Mutating a nanobody against an MmcQ/YjbR family DNA-binding protein

The target was an MmcQ/YjbR family DNA-binding protein from Lactobacillaceae, possibly a single domain of it.

Target sequence: MIMNVPMNKLGLEGTQEVWIIDLKLNPELIGLLQQKRGYFPAYHMNKEHWSSVILNDETDFAELKNLIDDSYQITNS

Starting nanobody, numbered sequentially along the chain: QVQLQESGGGLVQPGGSLRLSCAASGRTFEVLAMGWFRQAPGKGREFVASILWYRDITDYTDSVKGRFTISRDNAKNTMYLQMNNLKPEDTATYYCARLDIEYRGGRNRLLDHWGQGTQVTVSS

Here is the predicted structure of the unmutated complex.
């Protein structure tokens, strides 16, 4: 799910809107990703099974596509 | 440089159907995702449906699941929203949005684009 949300809804400073993608992921992986820049506890979903990823010019799109694949496997299993 | 044009809105009776289209024109880049959003008078803009171009992954807000279907046609650069069993609460201006990736050698840019909106009115 893609969303456009104000930065303060992610616990960041400011009210500028940013694009995010919510991904259903393994909870262990979510814990690891939250140590990385641009990965947050899910804005709109269950935080134990979902992560919000900021989409911007700093996004590693190759890594993002791998996470999308992982999420797709989880939601279709 | 990408322009989005929504079409297919209109006035329908409850239980009716409409198909919205969002056609992209202009210089194209790699598409990351597209989506439909709606805004009713006096309310904020809300998410309706999205499609990730990579893997054709679709998502819907709960109130439209089982009634709305998002799809795409890559050859026509067009996204669709099939809306069935329409209800008065579906009345809104519907906007399409598109996220593209521009690869610029050593830097990537995320580009967002919005359409101007198409009106859907469901009234008895």
């Amino acid at each position: 799910m893609i969303m456009n949300v104000p930065m303060n809804k992610l616990g960041l400073e400011g009210t500028q809107e940013v694009w995010i993608i919510d991904l259903k992921l393994n909870p262990e992986l979510i814990g690891l990703l939250q140590q990385k820049r641009g990965y947050f506890p899910a804005y709109h979903m269950n935080k134990e099974h979902w992560s919000s990823v900021i989409l911007n010019d700093e996004t590693d799109f190759a890594e993002l596509k791998n996470l999308i694949d992982d999420s797709y496997q989880i939601t279709n299993s | 440089q990408v322009q989005l044009q929504e079409s297919g809105g209109g006035l329908v009776q409850p239980g009716g159907s409409l198909r919205l289209s969002c056609a992209a024109s202009g210089r194209t880049f790699e598409v990351l995702a597209m989506g439909w959003f709606r805004q009713a008078p006096g309310k904020g803009r809300e998410f309706v449906a999205s499609i990730l171009w990579y893997r054709d992954i679709t998502d819907y807000t709960d109130s439209v699941k089982g009634r709305f279907t998002i799809s795409r046609d890559n050859a026509k650069n067009t996204m669709y929203l099939q809306m069935n069993n329409l209800k008065p609460e579906d009345t809104a201006t519907y906007y399409c949005a598109r996220l593209d990736i521009e690869y610029r050698g050593g830097r990537n840019r995320l580009l967002d684009h919005w359409g101007q909106g198409t009106q859907v009115t469901v009234s008895s």

All structures and outcomes here were computed, so each verdict on binding is a prediction and not a laboratory measurement.

The first design carried L99I in the nanobody's CDR3, and its predicted binding was essentially unchanged from the starting sequence, which served as the reference. Isoleucine lay against the target's Trp19, as leucine had, while binder Arg109 lost its contact with target Asp57. In this setting, either hydrophobic isomer seemed to suit the tryptophan ring. The mutation was set aside.

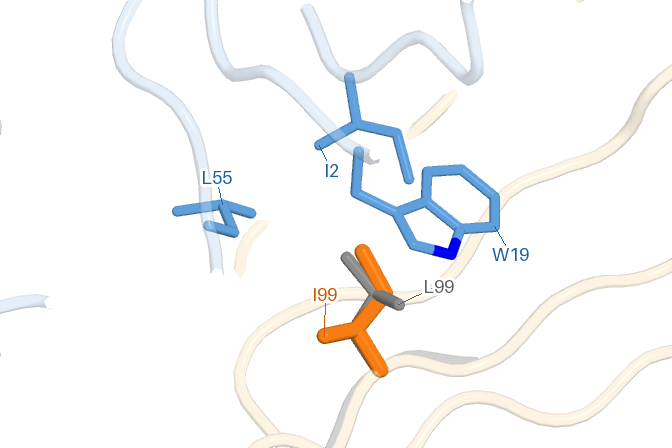
L99I near target Ile2, Trp19 and Leu55, with the old side chain in gray, the new one in orange and target residues in blue. Dashes in these pictures mark polar contacts in a single prediction; the discussion ignores those that don't recur across predictions.

L52M, in CDR2, also left predicted binding about the same. Leu52 reached both Ile21 on a target strand and Ile68 on a target helix, whereas methionine touched only Ile21. The flexible, nonpolar replacement apparently served well enough, but the reference kept leucine.

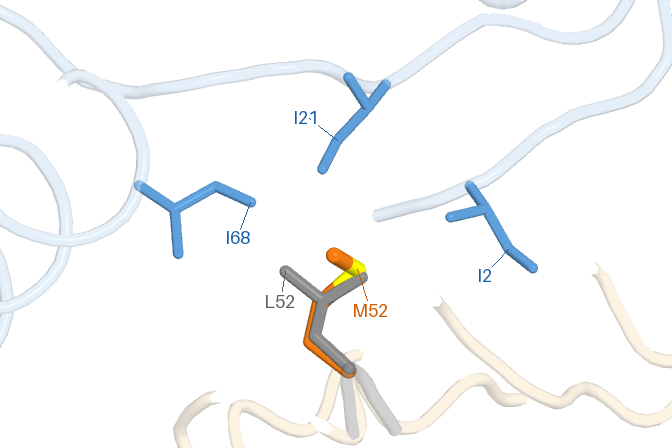
L52M beside target Ile2, Ile21 and Ile68.

With I101V in CDR3, the nanobody was expected to bind about as well as the reference. Valine, one carbon shorter, still met the ring of target Phe61, suggesting that isoleucine's extra reach was dispensable. Binder Arg109 again parted from target Asp57, and the mutation was not kept.

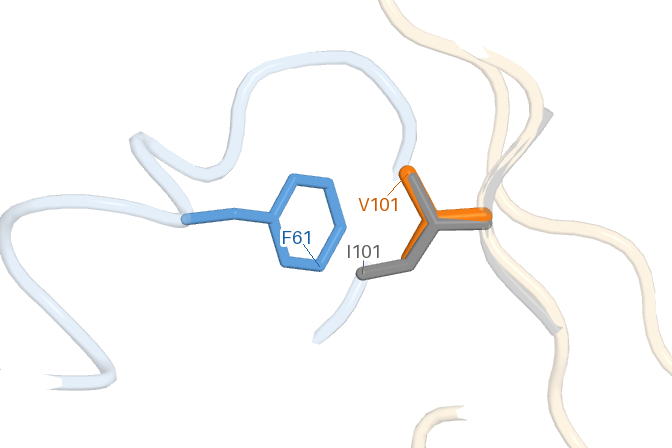
I101V beside target Phe61.

N108K, further along CDR3, made no appreciable difference to predicted binding. Both asparagine and lysine rested against target Phe61. Lysine can lay its carbon chain along an aromatic ring, but its charge found no salt-bridge partner. Asn108 stayed.

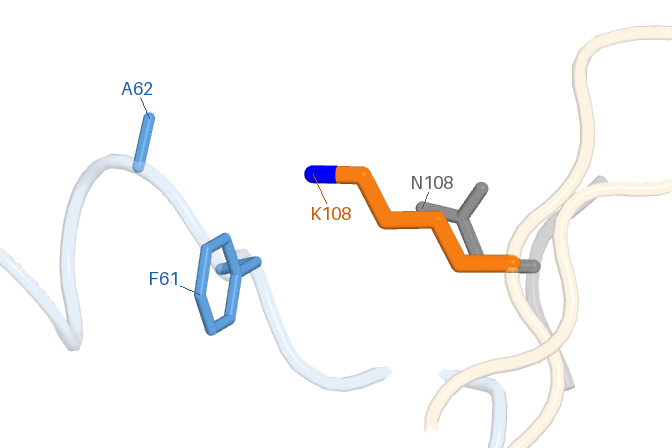
N108K near target Phe61 and Ala62.

The next design combined L32D in CDR1 with S50L in CDR2 and was expected to be a far weaker binder. In the reference, Leu32 contacted target Leu64 and Ser50 sat against target Ile2. The mutant could not be placed reliably on the target, so its contacts were unknown. Aspartate may have put a charge on a hydrophobic surface, or leucine may have crowded a space that fitted serine. Neither could be blamed individually, and both were discarded.

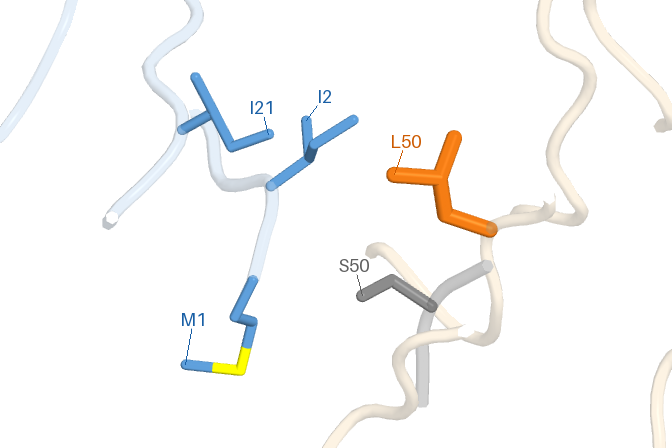
S50L near target Met1, Ile2 and Ile21.

For A33I in CDR1, predicted binding was roughly unchanged. The larger side chain kept alanine's contact with target Ile2 while its neighbors adjusted. Binder Leu32 reached target Phe61, binder Phe47 reached Ile2, and binder Tyr54 traded packing against Asp69 for a hydrogen bond to the Lys65 backbone. Binder Leu52, meanwhile, lost Ile21. These gains and losses may have offset each other, and alanine was retained.

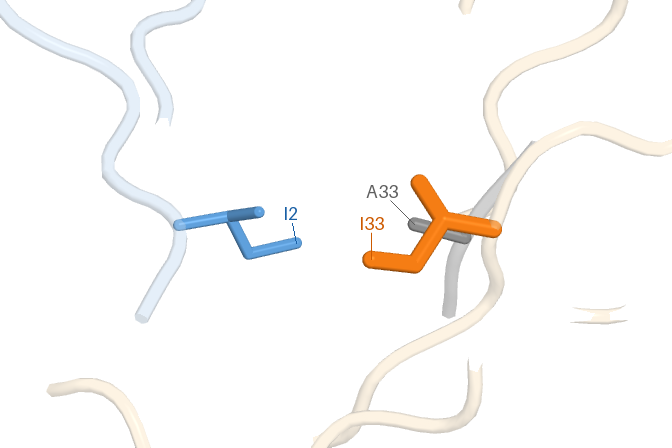
A33I beside target Ile2.

Y103H in CDR3 gave much the same predicted binding as the reference. Tyr103 only grazed target Lys65, and histidine made no consistent contact with the target. A position so peripheral probably had little to lose, and the mutation was dropped.

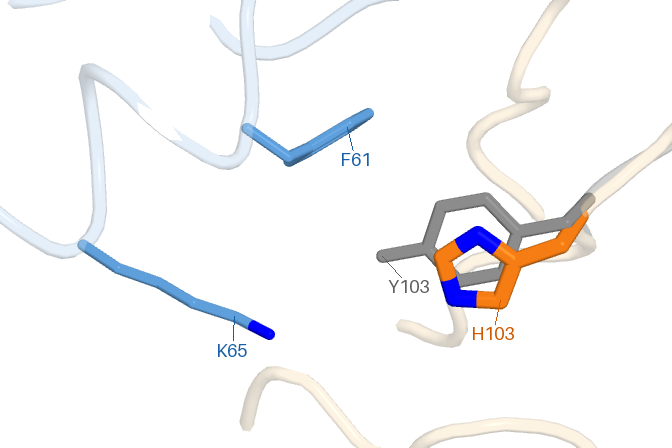
Y103H near target Phe61 and Lys65.

Predicted binding also held steady with I101L. Leucine took over isoleucine's contact with target Phe61, and binder Leu32 came to touch the same ring. The branching of this side chain appeared to matter little, and the reference stayed as it was.

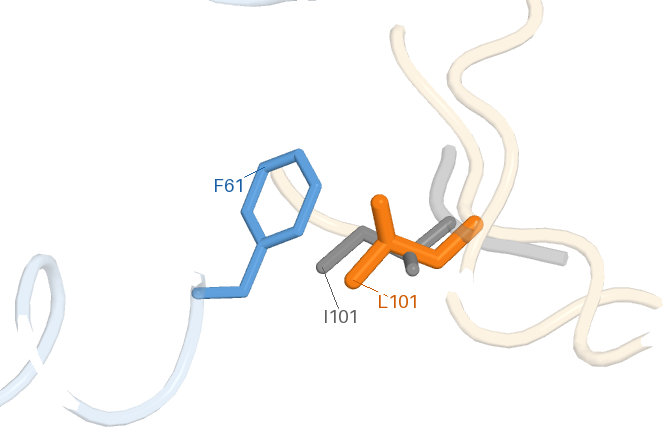
I101L beside target Phe61.

A design with N108R was expected to be neither clearly stronger nor weaker as a binder. Arginine lay against target Phe61, like asparagine and lysine before it. Elsewhere, binder Ile57 reached target Ile68 and binder Leu110 reached target Trp19. Additional contacts did not by themselves make a better design, and this one was passed over.

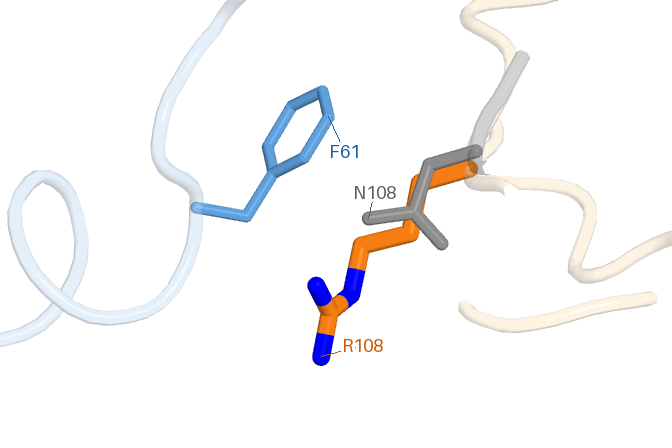
N108R beside target Phe61.

A33V left predicted binding about level with the reference. Valine touched target Ile2 and reproduced part of the rearrangement seen with isoleucine: binder Leu32 gained Phe61 and binder Tyr54 bonded to the Lys65 backbone, while binder Leu52 lost Ile21. Position 33 seemed to accept extra nonpolar bulk without profiting from it, so alanine remained.

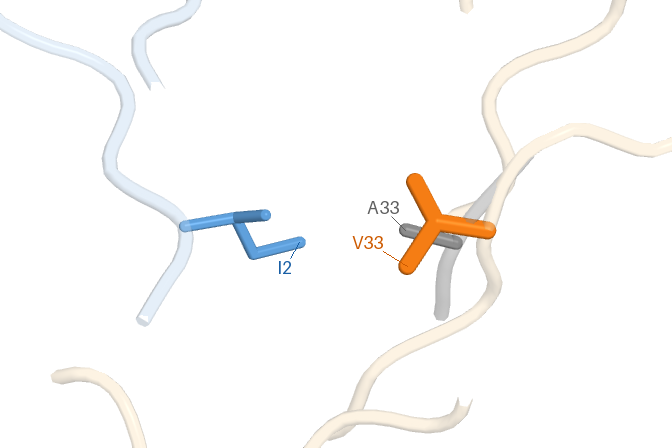
A33V beside target Ile2.

Under I101A, predicted binding was again largely unchanged. Even alanine's methyl group contacted target Phe61. Binder Leu32 joined it there, binder Leu110 exchanged Phe61 for Trp19, and binder Leu52 lost target Ile68. Together with the valine and leucine results, this suggested that size at position 101 was not critical. The mutation was not adopted.

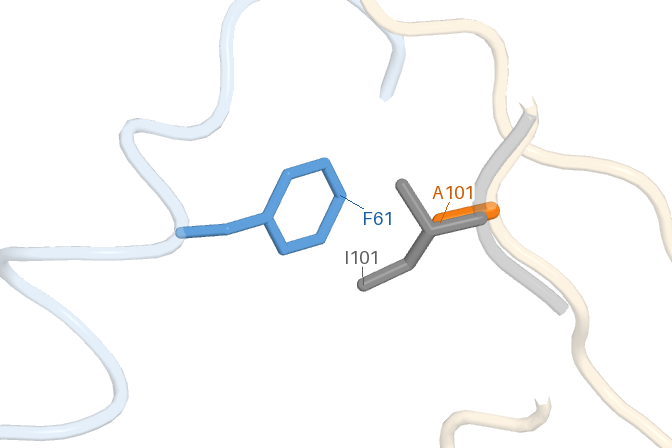
I101A beside target Phe61.

L52F produced no real change in predicted binding. The aromatic ring kept leucine's contacts with target Ile21 and Ile68 and extended to Ile2. Binder Arg55 replaced Tyr54 in packing against target Asp69, Tyr54 bonded to the Lys65 backbone, and binder Leu32 touched Phe61. There appeared to be room for a ring but no reward for it, and leucine stayed.

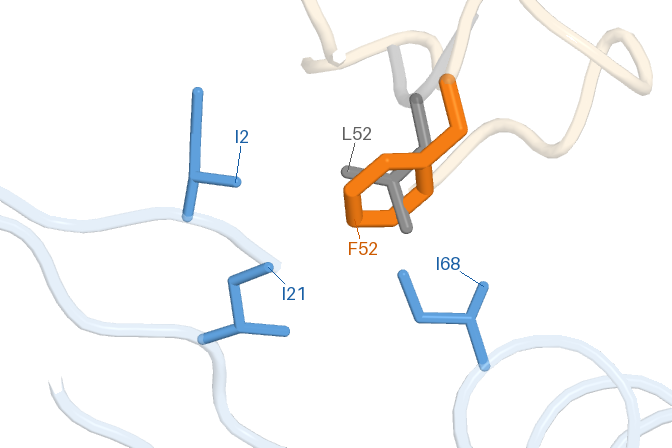
L52F among target Ile2, Ile21 and Ile68.

Pairing L52N with N108S gave a nanobody expected to bind about as well as the reference. Asn52 held on to target Ile68 but not Ile21, and Ser108 still touched Phe61. Binder Arg55, Leu99 and Leu110 picked up target Ile68, Ile2 and Trp19, respectively, perhaps compensating. At least in this combination, position 52 did not have to be hydrophobic. Neither mutation was carried forward.

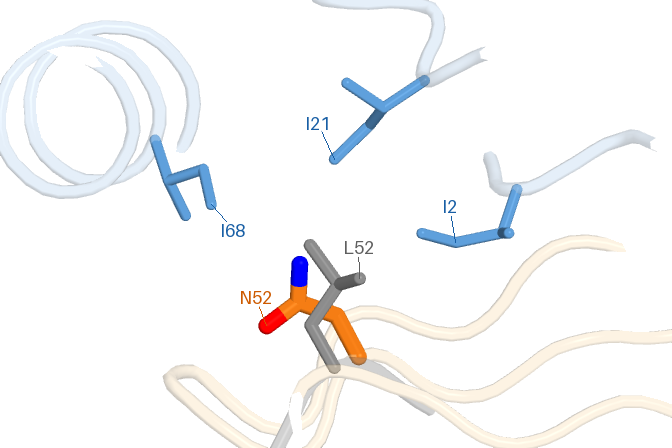
L52N near target Ile2, Ile21 and Ile68.

With L110V in CDR3, predicted binding was improved. Like leucine, valine nestled against Leu55 and Asn56 in a target loop and against Phe61, although the backbone hydrogen bond to Asp57 disappeared. Binder Arg109 also lost Asp57, while binder Arg55 gained target Ile68. The contacts did not readily explain the gain, though a more compact side chain may have fitted better between loop and helix. This design became the reference.

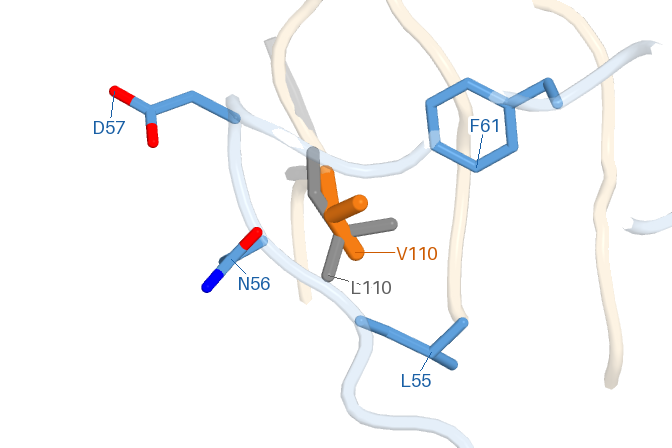
L110V beside target Leu55, Asn56, Asp57 and Phe61.

Y54R in CDR2 and N108P in CDR3 were then added together, and the result was expected to be a stronger binder. Tyr54 had lain along target Lys65, Ile68 and Asp69, hydrogen bonding to the aspartate. Arginine kept the packing against Lys65 and Ile68, bonded to the Lys65 backbone and formed a salt bridge with Asp69. Its long chain and positive tip plausibly suited this partly nonpolar, partly acidic stretch of helix. Pro108 maintained the contact with target Phe61 and may have stiffened CDR3. Neither mutation was tested alone, so the credit could not be divided. Both entered the reference.

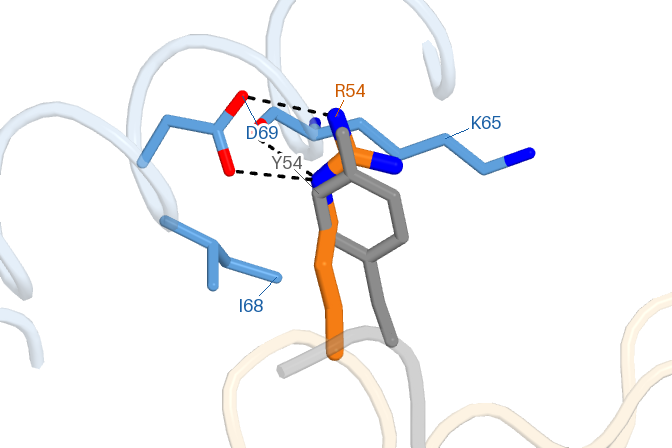
Y54R beside target Lys65, Ile68 and Asp69.

L99I was tried on this new reference, and predicted binding was improved. Leu99 by now touched target Ile2 as well as Trp19, and isoleucine kept both while adding Leu55. Nearby, binder Arg109 regained target Asp57, and binder Val110 recovered its packing against Asn56 and the backbone hydrogen bond to Asp57. Since the same mutation had been neutral in the starting sequence, the intervening changes probably repositioned CDR3 so that isoleucine's shape became useful. It was kept, making this design the reference.

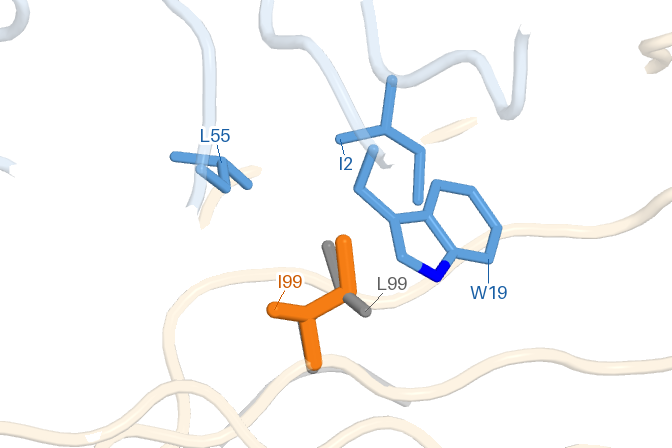
L99I among target Ile2, Trp19 and Leu55.

A33G came next, and predicted binding was sharply reduced. Ala33 had rested against target Ile2, but the glycine variant yielded no trustworthy model of the complex. Since valine and isoleucine had been tolerated in the starting sequence, the position probably needed at least a methyl group, either to cover Ile2 or to restrain the backbone. Alanine was retained.

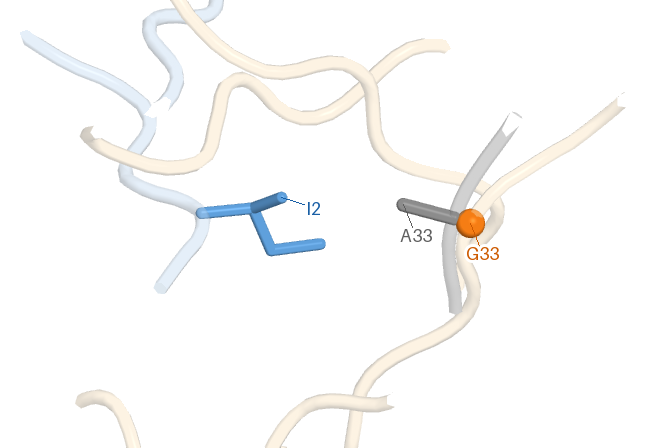
A33G near target Ile2, with the variant laid onto the earlier design's pose.

The design bearing L32W was expected to be a much weaker binder. In the reference, Leu32 fitted among target Ile21, Leu55 and Leu64, whereas with tryptophan the binding arrangement was too uncertain to interpret. The large ring was probably too bulky for that hydrophobic space. Along with the earlier design containing aspartate, this was consistent with a site sensitive to both size and polarity. The mutation was rejected.

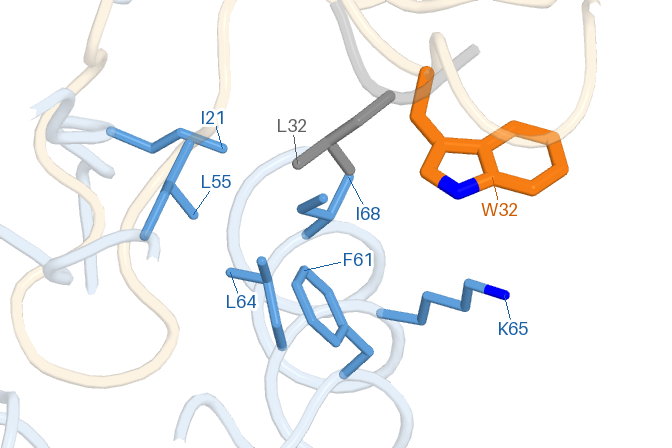
L32W, laid onto the earlier design's pose, among target Ile21, Leu55, Phe61, Leu64, Lys65 and Ile68.

The best design overall carried Y54R, L99I, N108P and L110V. Its interface was modelled with confidence, and it was expected to be a far stronger binder than the starting nanobody.

Final sequence: QVQLQESGGGLVQPGGSLRLSCAASGRTFEVLAMGWFRQAPGKGREFVASILWRRDITDYTDSVKGRFTISRDNAKNTMYLQMNNLKPEDTATYYCARIDIEYRGGRPRVLDHWGQGTQVTVSS

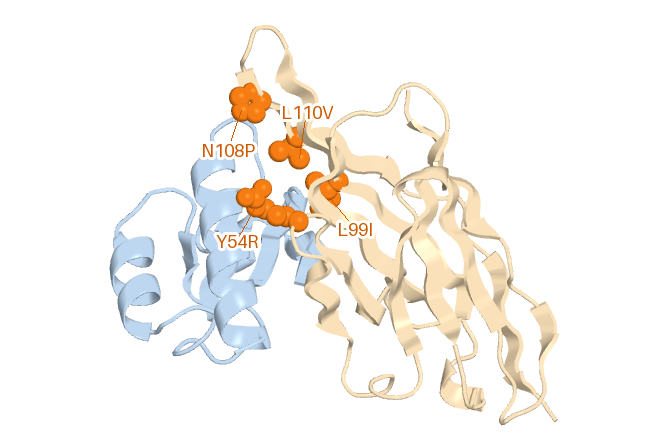
The final complex, with the target in pale blue, the binder in pale orange and the side chains that differ from the start as orange spheres.

Taken together, the predictions favored covering the target's hydrophobic surface with modestly sized nonpolar side chains. On the binder, this meant Leu32 against target Ile21, Leu55 and Leu64, Ala33 against Ile2, Ile99 across Ile2, Trp19 and Leu55, and Val110 against Leu55, Asn56 and Phe61. Binder Phe37, Ala97, Asp112 and Trp114 also surrounded target Trp19, though they were never varied.

Around that core, the favored design matched the charges of the target helix, with binder Arg54 and Arg55 facing Asp69 and binder Glu30 facing Lys65. Binder Ser50 and Asp59 hydrogen bonded to the backbone of target Ile2 and Met1. Of these, only Arg54 was a new feature, and it arrived together with Pro108. Binder positions 52, 101, 103 and 108 tolerated the substitutions tried, and added bulk or charge there brought no predicted gain on its own.

The predictions argued against glycine at binder position 33, tryptophan at 32, and aspartate at 32 combined with leucine at 50. Against this target, they favored a close nonpolar fit over greater bulk, with complementary charges along the helix.